# Mutating a minibinder against an SRPBCC family protein

The target is an SRPBCC family protein from Bacteroidota.

Target sequence: MENLSSYESRIGKIRSGEEKIFNFVTDMRNFSRFLPGHTVENWEASADKCSFEVSPVGKSRISIVRKDPYNTVKYTGYGLNNTEFNLWVQLKELHANDTRVKLTIKADLNPGLKMLASKYIKDFLDKLVSGMEEFKDWDNTNC

Starting binder sequence: QKEEEEEEEKEELEEKLKQIQRRLKRIMEKWDKEGGDGEGKNYIRLAKRFISVFIFMILLMSL

A model of the two together, with the target as the first chain:
Amino acid sequence: MENLSSYESRIGKIRSGEEKIFNFVTDMRNFSRFLPGHTVENWEASADKCSFEVSPVGKSRISIVRKDPYNTVKYTGYGLNNTEFNLWVQLKELHANDTRVKLTIKADLNPGLKMLASKYIKDFLDKLVSGMEEFKDWDNTNC
Amino acid sequence: QKEEEEEEEKEELEEKLKQIQRRLKRIMEKWDKEGGDGEGKNYIRLAKRFISVFIFMILLMSL
């Protein structure tokens, strides 16, 4: 009946507090600053959602659909034909400026893809976790 | 015969996944060339990885 697939990242270690990280990732405008205009076109963003076009993907949308301050954010990505998938960012501050992060995707993939795609999806999730570990500007600016 | 058809289908899907990965790498490389040297470089790098997860999933779900 259900073909839902679940994929998790590794656990990342971010040298910032969960509130700062949460506030940064729950404002979609933080992901649009300084973006080049030729590669990602028609970028529009508000705090809770963004849309953009990237060839050959076409128009894509991302919405924040749940915020649980300061430990969980749920996003939904929207593709063609009313397809959608969910991404969770889960945070747990262990000590001052020492926060664990885990990412989870749930998607309804074609049966032949479930196993084959796991490696690729995990690679993208782990790269995002690494980017979060390297990022130092969680004290966001007003732009 | 049936085993041979199943192996061909698996190989086709793996090739499609590799094609999606290569396509996304080209998109990311264009981002680096267009905006990677100025202020906000740290934001661009994080944004690229965040957005690439969504782009990859949208392409994957189109298979």

All structures and binding effects described here are computed, and none is measured.

## Isoleucine 20 to threonine, leucine 46 to phenylalanine, isoleucine 51 to phenylalanine

Problem: Binder Ile20, in helix 1, has no steady target contact. In helix 2, Leu46 sits among the target's Phe24, Phe31 and Phe135, and Ile51 meets its Trp43 and Phe52. What do these mutations do?

Solution: Predicted binding is about the same, so the starting binder remains the parent sequence. Phe46 adds target Leu128 and Trp138, Phe51 adds target Phe31 and Ile62, and Thr20 stays unengaged. Extra contacts need not bring a gain.

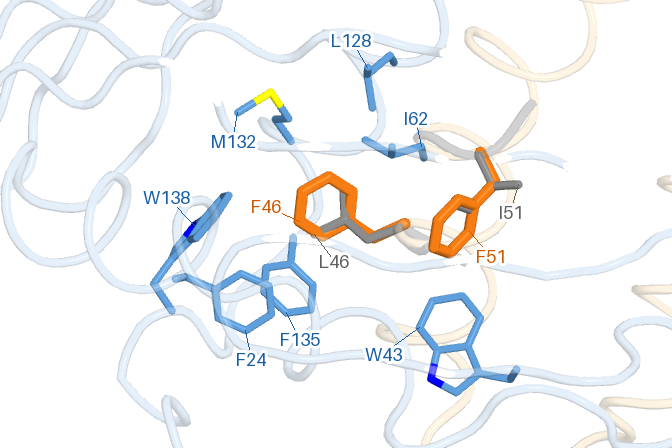
Leucine 46 and isoleucine 51 (gray) to phenylalanine (orange), with target residues including Phe24, Trp43 and Trp138 (blue). Each close-up shows one of several predicted models, with close polar atoms joined by dashes; only those that persist from model to model count as bonds in the text.

## Tyrosine 43 to phenylalanine, valine 53 to threonine, isoleucine 55 to leucine

Problem: In helix 2, binder Tyr43 touches target Phe24 and Phe135 and hydrogen-bonds to Arg33. Val53 meets target Phe124 and Leu128, and Ile55 target Phe52 and Val54. How does this design fare?

Solution: It is predicted to bind better and becomes the parent sequence. Phe43 loses the hydrogen bond but reaches target Phe34 and Asn140, Leu55 adds target Val57, and Thr53 releases target Leu128. A plain ring may suit the aromatic surroundings of position 43, though no mutation is tested alone.

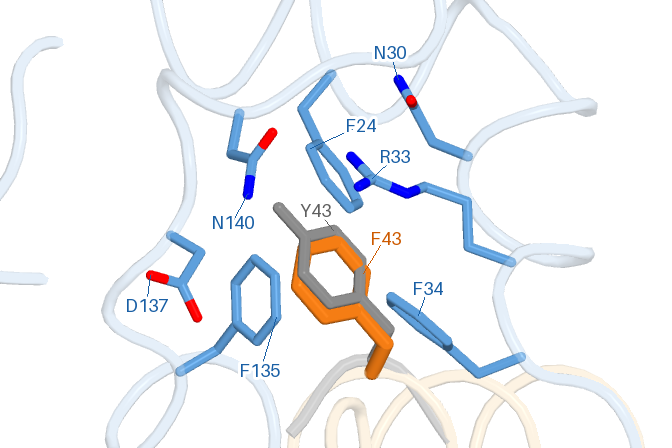
Tyrosine 43 to phenylalanine, with target Phe24, Arg33, Phe34 and Phe135.

## Glutamate 34 to methionine, phenylalanine 43 to lysine, alanine 47 to serine, isoleucine 58 to valine

Problem: Binder Glu34, in helix 1, hydrogen-bonds to target Thr39. Along helix 2, Phe43 lies among aromatic rings, Ala47 touches target Phe31, and Ile58 meets target Tyr78 and Gly79. What follows?

Solution: The design is far less likely to bind, by the model, and is dropped. It cannot be placed reliably, so its contacts are unknown. Plausible causes include lysine's charge between the target's rings and Arg33, and methionine's inability to replace glutamate's hydrogen bonds.

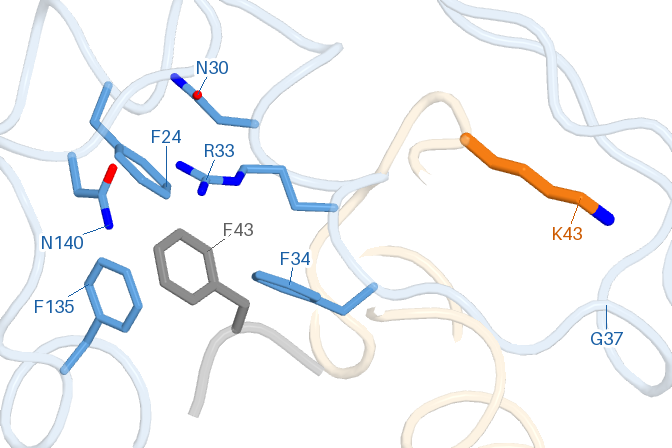
Phenylalanine 43 to lysine, laid onto the earlier design's pose, with target Phe24, Arg33 and Phe135.

## Phenylalanine 43 to methionine, isoleucine 44 to tryptophan, isoleucine 58 to methionine, leucine 63 to tyrosine

Problem: Binder Phe43 and Ile44 both touch target Phe34, Ile58 meets target Tyr78, and the terminal Leu63 hydrogen-bonds through its backbone to target Asn110. Which way does the prediction move?

Solution: Computed binding goes down, and the parent sequence stays. Trp44 and Met58 reach more of the target, but Met43 loses target Arg33, Asp137 and Asn140, and Tyr63 lacks the backbone bond. These losses may outweigh the added surface.

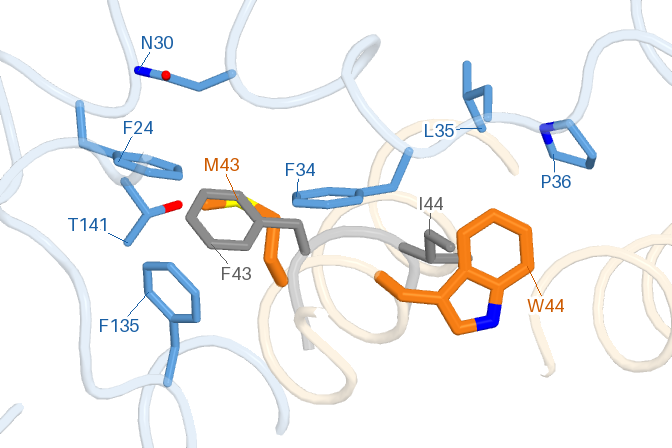
Phenylalanine 43 to methionine and isoleucine 44 to tryptophan, with target Phe24, Phe34, Leu35 and Pro36.

## Glutamine 21 to leucine, leucine 46 to phenylalanine, arginine 49 to asparagine, leucine 63 to isoleucine

Problem: Binder Gln21, in helix 1, touches target Tyr120, and Leu46 occupies the aromatic pocket. Arg49 hydrogen-bonds to the backbone of target Lys127, and Leu63 meets target Leu113. What is the effect?

Solution: The mutations are predicted to strengthen binding, and all are kept. Phe46 trades target Gly131 for Leu128, Asn49 preserves the backbone bond, and Leu21 and Ile63 retain their partners. Since Phe46 also appears in an earlier neutral design, the others may matter: leucine suits a tyrosine ring, and asparagine removes a positive charge beside target Lys127.

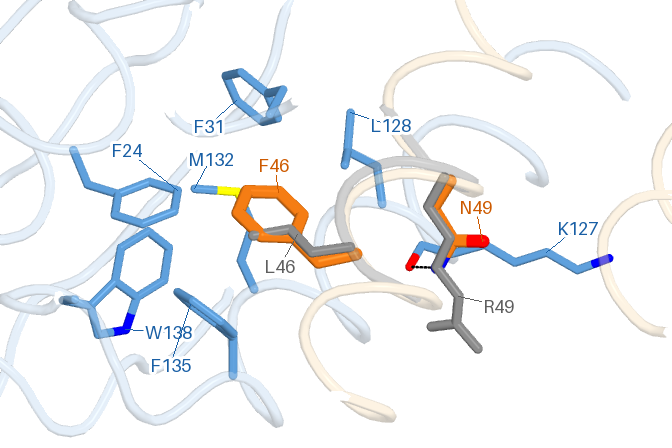
Leucine 46 to phenylalanine and arginine 49 to asparagine, with target Phe31, Lys127, Leu128 and Trp138.

## Isoleucine 44 to threonine, phenylalanine 56 to valine, leucine 59 to alanine, leucine 60 to lysine

Problem: On helix 2, binder Ile44 touches target Phe34, and Leu59 target Val57. Phe56 and Leu60 together cover the target's Ala117, Tyr120, Ile121 and Phe124. How does the model respond?

Solution: A large predicted loss rules this design out. Thr44 and Ala59 only graze their partners, while Val56 keeps just target Phe124 and Lys60 just target Ala117. Smaller or more polar side chains probably leave this hydrophobic surface poorly covered.

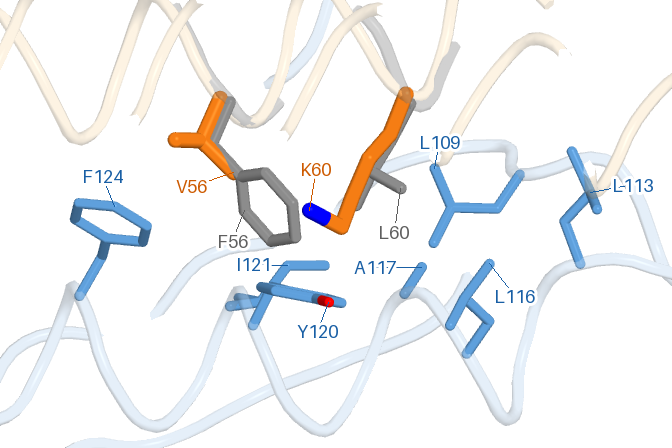
Leucine 60 to lysine and phenylalanine 56 to valine, with target Ala117, Tyr120, Ile121 and Phe124.

## Glutamate 14 to aspartate, phenylalanine 50 to methionine, phenylalanine 54 to glutamate

Problem: Binder Glu14, in helix 1, touches target Leu116. Midway along helix 2, Phe50 meets target Met28, Phe31 and Tyr75, and Phe54 meets target Ile62, Phe85 and Leu87. What happens?

Solution: The design is predicted to bind far worse and is discarded. No dependable structure of the complex emerges. Burying glutamate among nonpolar residues is a likely cause, although the other mutations may contribute.

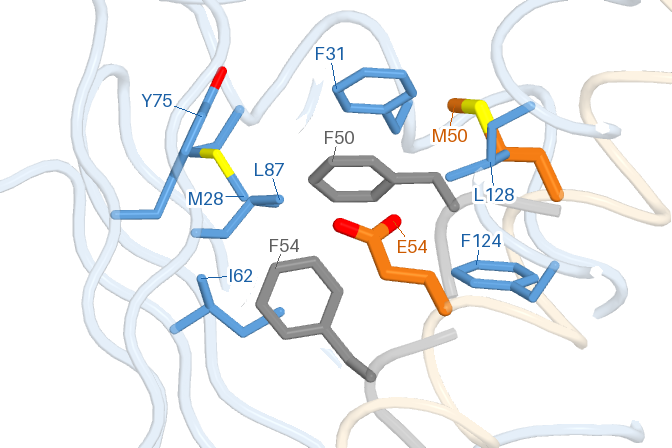
Phenylalanine 54 to glutamate and phenylalanine 50 to methionine, with target Met28, Ile62, Tyr75 and Leu87.

## Glycine 35 to alanine, glycine 40 to aspartate, alanine 47 to leucine

Problem: Binder Gly35, in helix 1, has no steady partner. Gly40, in the loop, brushes target Phe34, and Ala47 now scarcely reaches target Phe31 and Leu35. How does this design compare?

Solution: Computed binding goes up, making it the parent sequence. Leu47 rests against target Phe31 and Leu35, plausibly filling a gap. Ala35 still has no partner but may steady its helix. The gain comes despite Asp40 lying near the like charge of target Asp137.

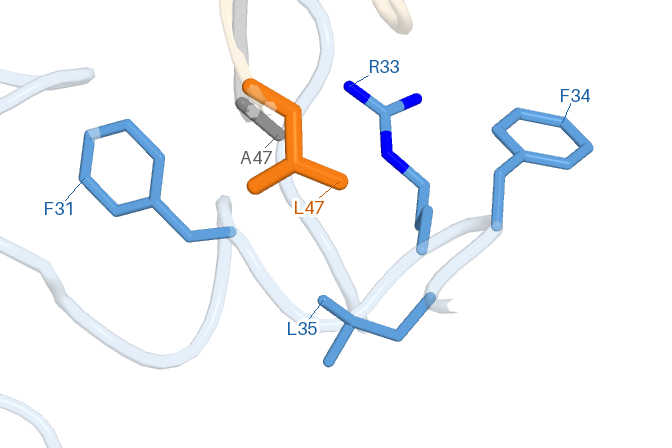
Alanine 47 to leucine, with target Phe31, Phe34 and Leu35.

## Glutamate 3 to proline, lysine 30 to arginine, methionine 57 to valine

Problem: In helix 1, binder Glu3 has no steady contact and Lys30 touches target Thr39. In helix 2, Met57 meets target Phe85, Ile105 and Ile121. What is the result?

Solution: Predicted binding holds level, and the parent sequence stands. Pro3 remains unengaged, and Arg30 hydrogen-bonds to the backbone of target Ser55. Val57 loses target Ile121 but keeps the other partners, which may suffice.

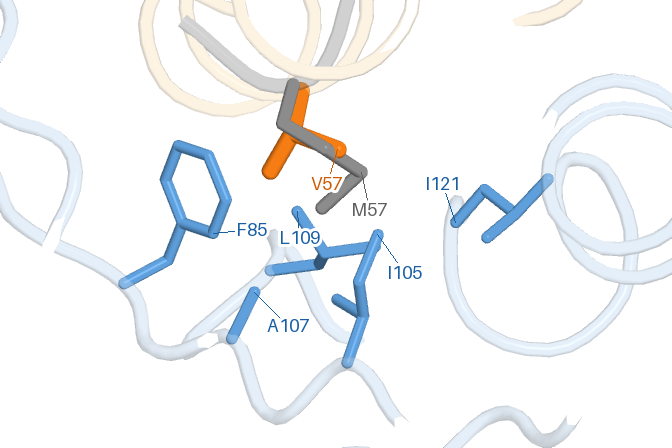
Methionine 57 to valine, with target Phe85, Ile105 and Ile121.

## Phenylalanine 46 to isoleucine, methionine 57 to lysine, leucine 60 to phenylalanine

Problem: Binder Phe46 fills the pocket by target Phe135 and Trp138, Met57 meets target Phe85 and Ile105, and Leu60 touches target Leu109 and Ile121. What does the model expect?

Solution: These mutations are predicted to weaken binding greatly and are not kept. The binder's placement is too uncertain to show contacts. Lysine in a nonpolar site is a reasonable suspect, as are the altered shapes at 46 and 60.

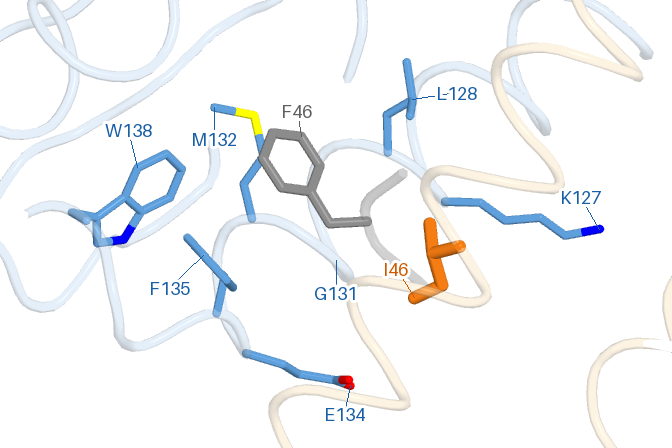
Phenylalanine 46 to isoleucine, with target Leu128, Met132, Phe135 and Trp138.

## Isoleucine 27 to phenylalanine, lysine 30 to arginine, isoleucine 58 to glycine

Problem: Binder Ile27, in helix 1, touches target Val54 and Pro56. Lys30 meets target Thr39, and Ile58 target Ser60, Tyr78 and Gly79. Where does this design land?

Solution: It is about as likely to bind, by the model, and is not adopted. Gly58 only skims the target, while Phe27 reaches target Thr39 and Arg30 bonds to the backbone of target Ser55. Either the side chain at 58 is dispensable or new contacts compensate.

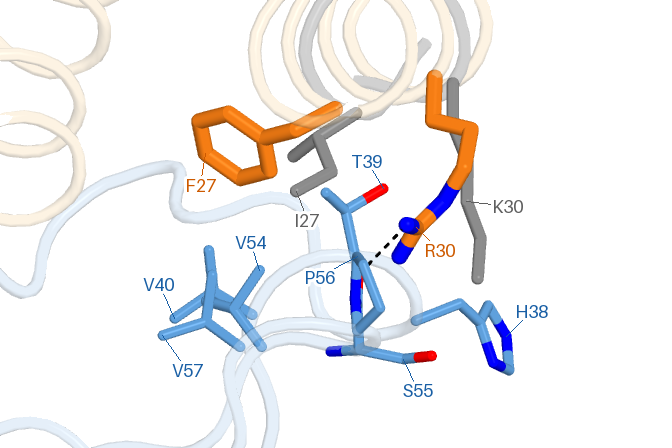
Isoleucine 27 to phenylalanine and lysine 30 to arginine, with target Thr39, Val54 and Ser55.

## Isoleucine 27 to valine, asparagine 49 to histidine, phenylalanine 54 to leucine

Problem: Binder Ile27 touches target Val54 and Pro56, Asn49 bonds to target Lys127, and Phe54 lies against the target's strands. What do the mutations change?

Solution: Computed binding is little changed, so the parent sequence remains. Val27 loses target Pro56, His49 loses the hydrogen bond, and Leu54 retains only target Ile62 and Phe85. Set beside the glutamate design, this suggests that nonpolar character matters more at 54 than a ring.

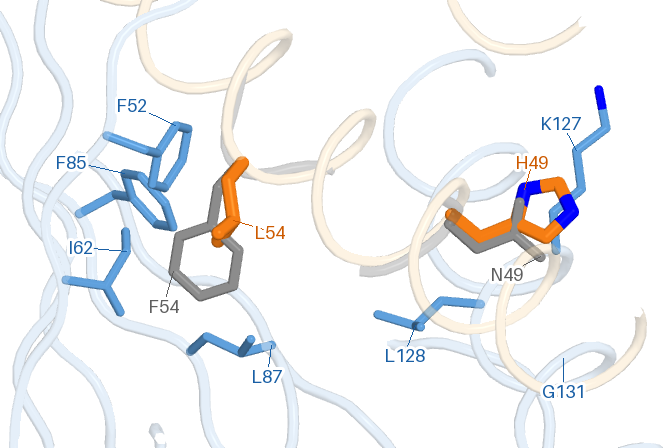
Phenylalanine 54 to leucine and asparagine 49 to histidine, with target Ile62, Phe85 and Lys127.

## Glutamate 14 to tryptophan, arginine 23 to aspartate, leucine 59 to tryptophan

Problem: In helix 1, binder Glu14 touches target Leu116, and Arg23 target Pro56. In helix 2, Leu59 meets target Val57. How do the replacements fare?

Solution: There is no clear predicted gain or loss, and none is kept. Trp14 adds target Tyr120 and Trp59 adds target Pro56, while Asp23 disengages. These positions may be tolerant, or the effects may cancel.

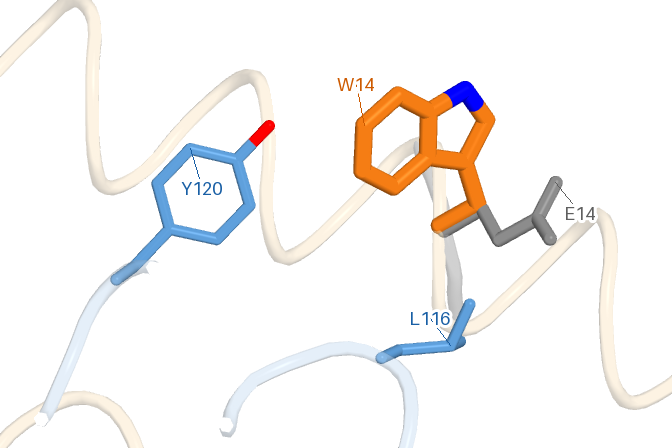
Glutamate 14 to tryptophan, with target Leu116 and Tyr120.

## Isoleucine 27 to phenylalanine, tryptophan 31 to phenylalanine, lysine 33 to glutamate

Problem: On helix 1, binder Ile27 meets target Val54 and Pro56, Trp31 meets target Pro36, Thr39 and Val40, and Lys33 has no steady partner. What is predicted?

Solution: Modelled binding stays about even, leaving the parent sequence in place. Phe27 exchanges target Pro56 for Thr39 and Val40, and Glu33 remains free. Phe31 keeps tryptophan's partners, so a smaller ring seems adequate.

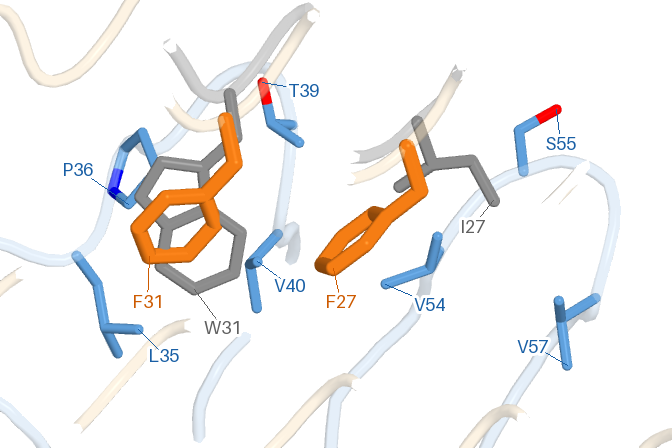
Tryptophan 31 and isoleucine 27 to phenylalanine, with target Pro36, Thr39, Val40 and Val54.

## Leucine 17 to tryptophan, glutamate 34 to phenylalanine, phenylalanine 46 to tyrosine

Problem: Binder Leu17, in helix 1, touches target Leu116 and Tyr120. Glu34 hydrogen-bonds to the target's loop at Gly37, His38 and Thr39, and Phe46 occupies the aromatic pocket. What is the outcome?

Solution: Computed binding goes down sharply, and the design is set aside. Trp17 gains contacts, but binder Phe34 makes none of the loop's hydrogen bonds, and Tyr46 loses target Phe24. That contact also disappears in neutral designs, so the missing bonds or a buried hydroxyl are likelier causes.

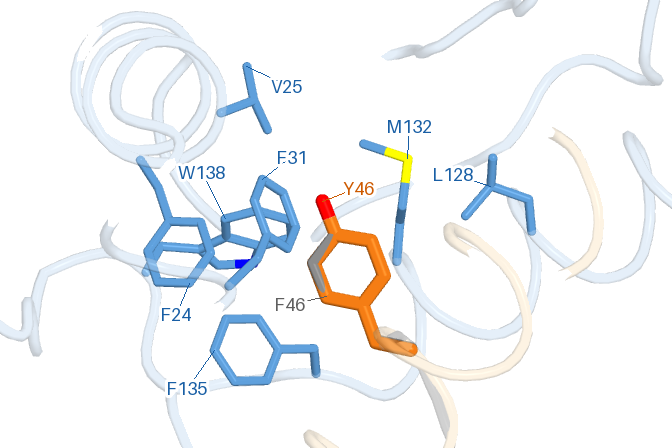
Phenylalanine 46 to tyrosine, with target Phe24, Phe31, Met132 and Trp138.

## Leucine 13 to glutamine, leucine 21 to tyrosine, phenylalanine 56 to methionine

Problem: Binder Leu13, in helix 1, touches target Asn110, Gly112 and Leu113. Leu21 and Phe56 share target Tyr120 and Phe124, and Phe56 also meets target Ile121. How does this design do?

Solution: It is predicted to bind worse and is not carried forward. Tyr21 keeps its partners, but Gln13 makes only glancing contact and Met56 retains just target Phe124. Thinner hydrophobic coverage probably explains the loss.

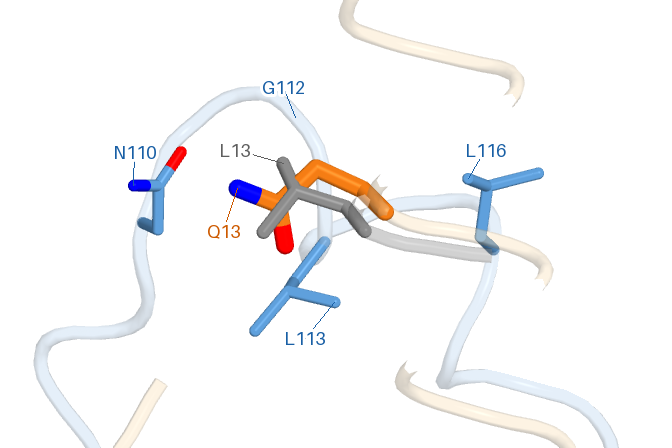
Leucine 13 to glutamine, with target Asn110, Gly112, Leu113 and Leu116.

## What this target wants from a binder

The best design overall: QKEEEEEEEKEELEEKLKQILRRLKRIMEKWDKEAGDGEDKNFIRFLKNFISTFLFMILLMSI

It is predicted to bind far better than the start, and carries Leu21, Ala35, Asp40, Phe43, Phe46, Leu47, Asn49, Thr53, Leu55 and Ile63.

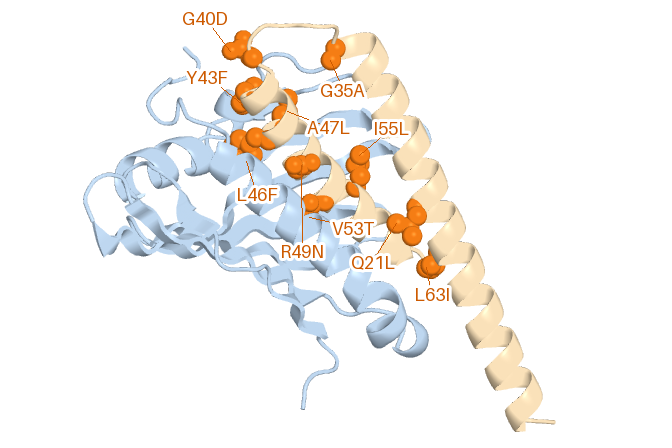
The final complex, target pale blue and binder pale orange, with side chains that differ from the start as orange spheres.

Because the mutations come in groups, preferences at single positions are inferences. The predictions favor a hydrophobic face on binder helix 2: phenylalanine at 43, 50 and 56, phenylalanine or leucine at 46 and 54, leucine at 47 and 60, and methionine or valine at 57. On helix 1, they favor leucine at 13, 17 and 21, a ring at 31, and glutamate at 34 to hydrogen-bond with the target's loop. Binder positions 23, 27 and 30 appear tolerant.

The predictions argue against charges at 43, 54, 57 or 60, a hydroxyl on the ring at 46, removing the ring at 56, and a nonpolar replacement for Glu34.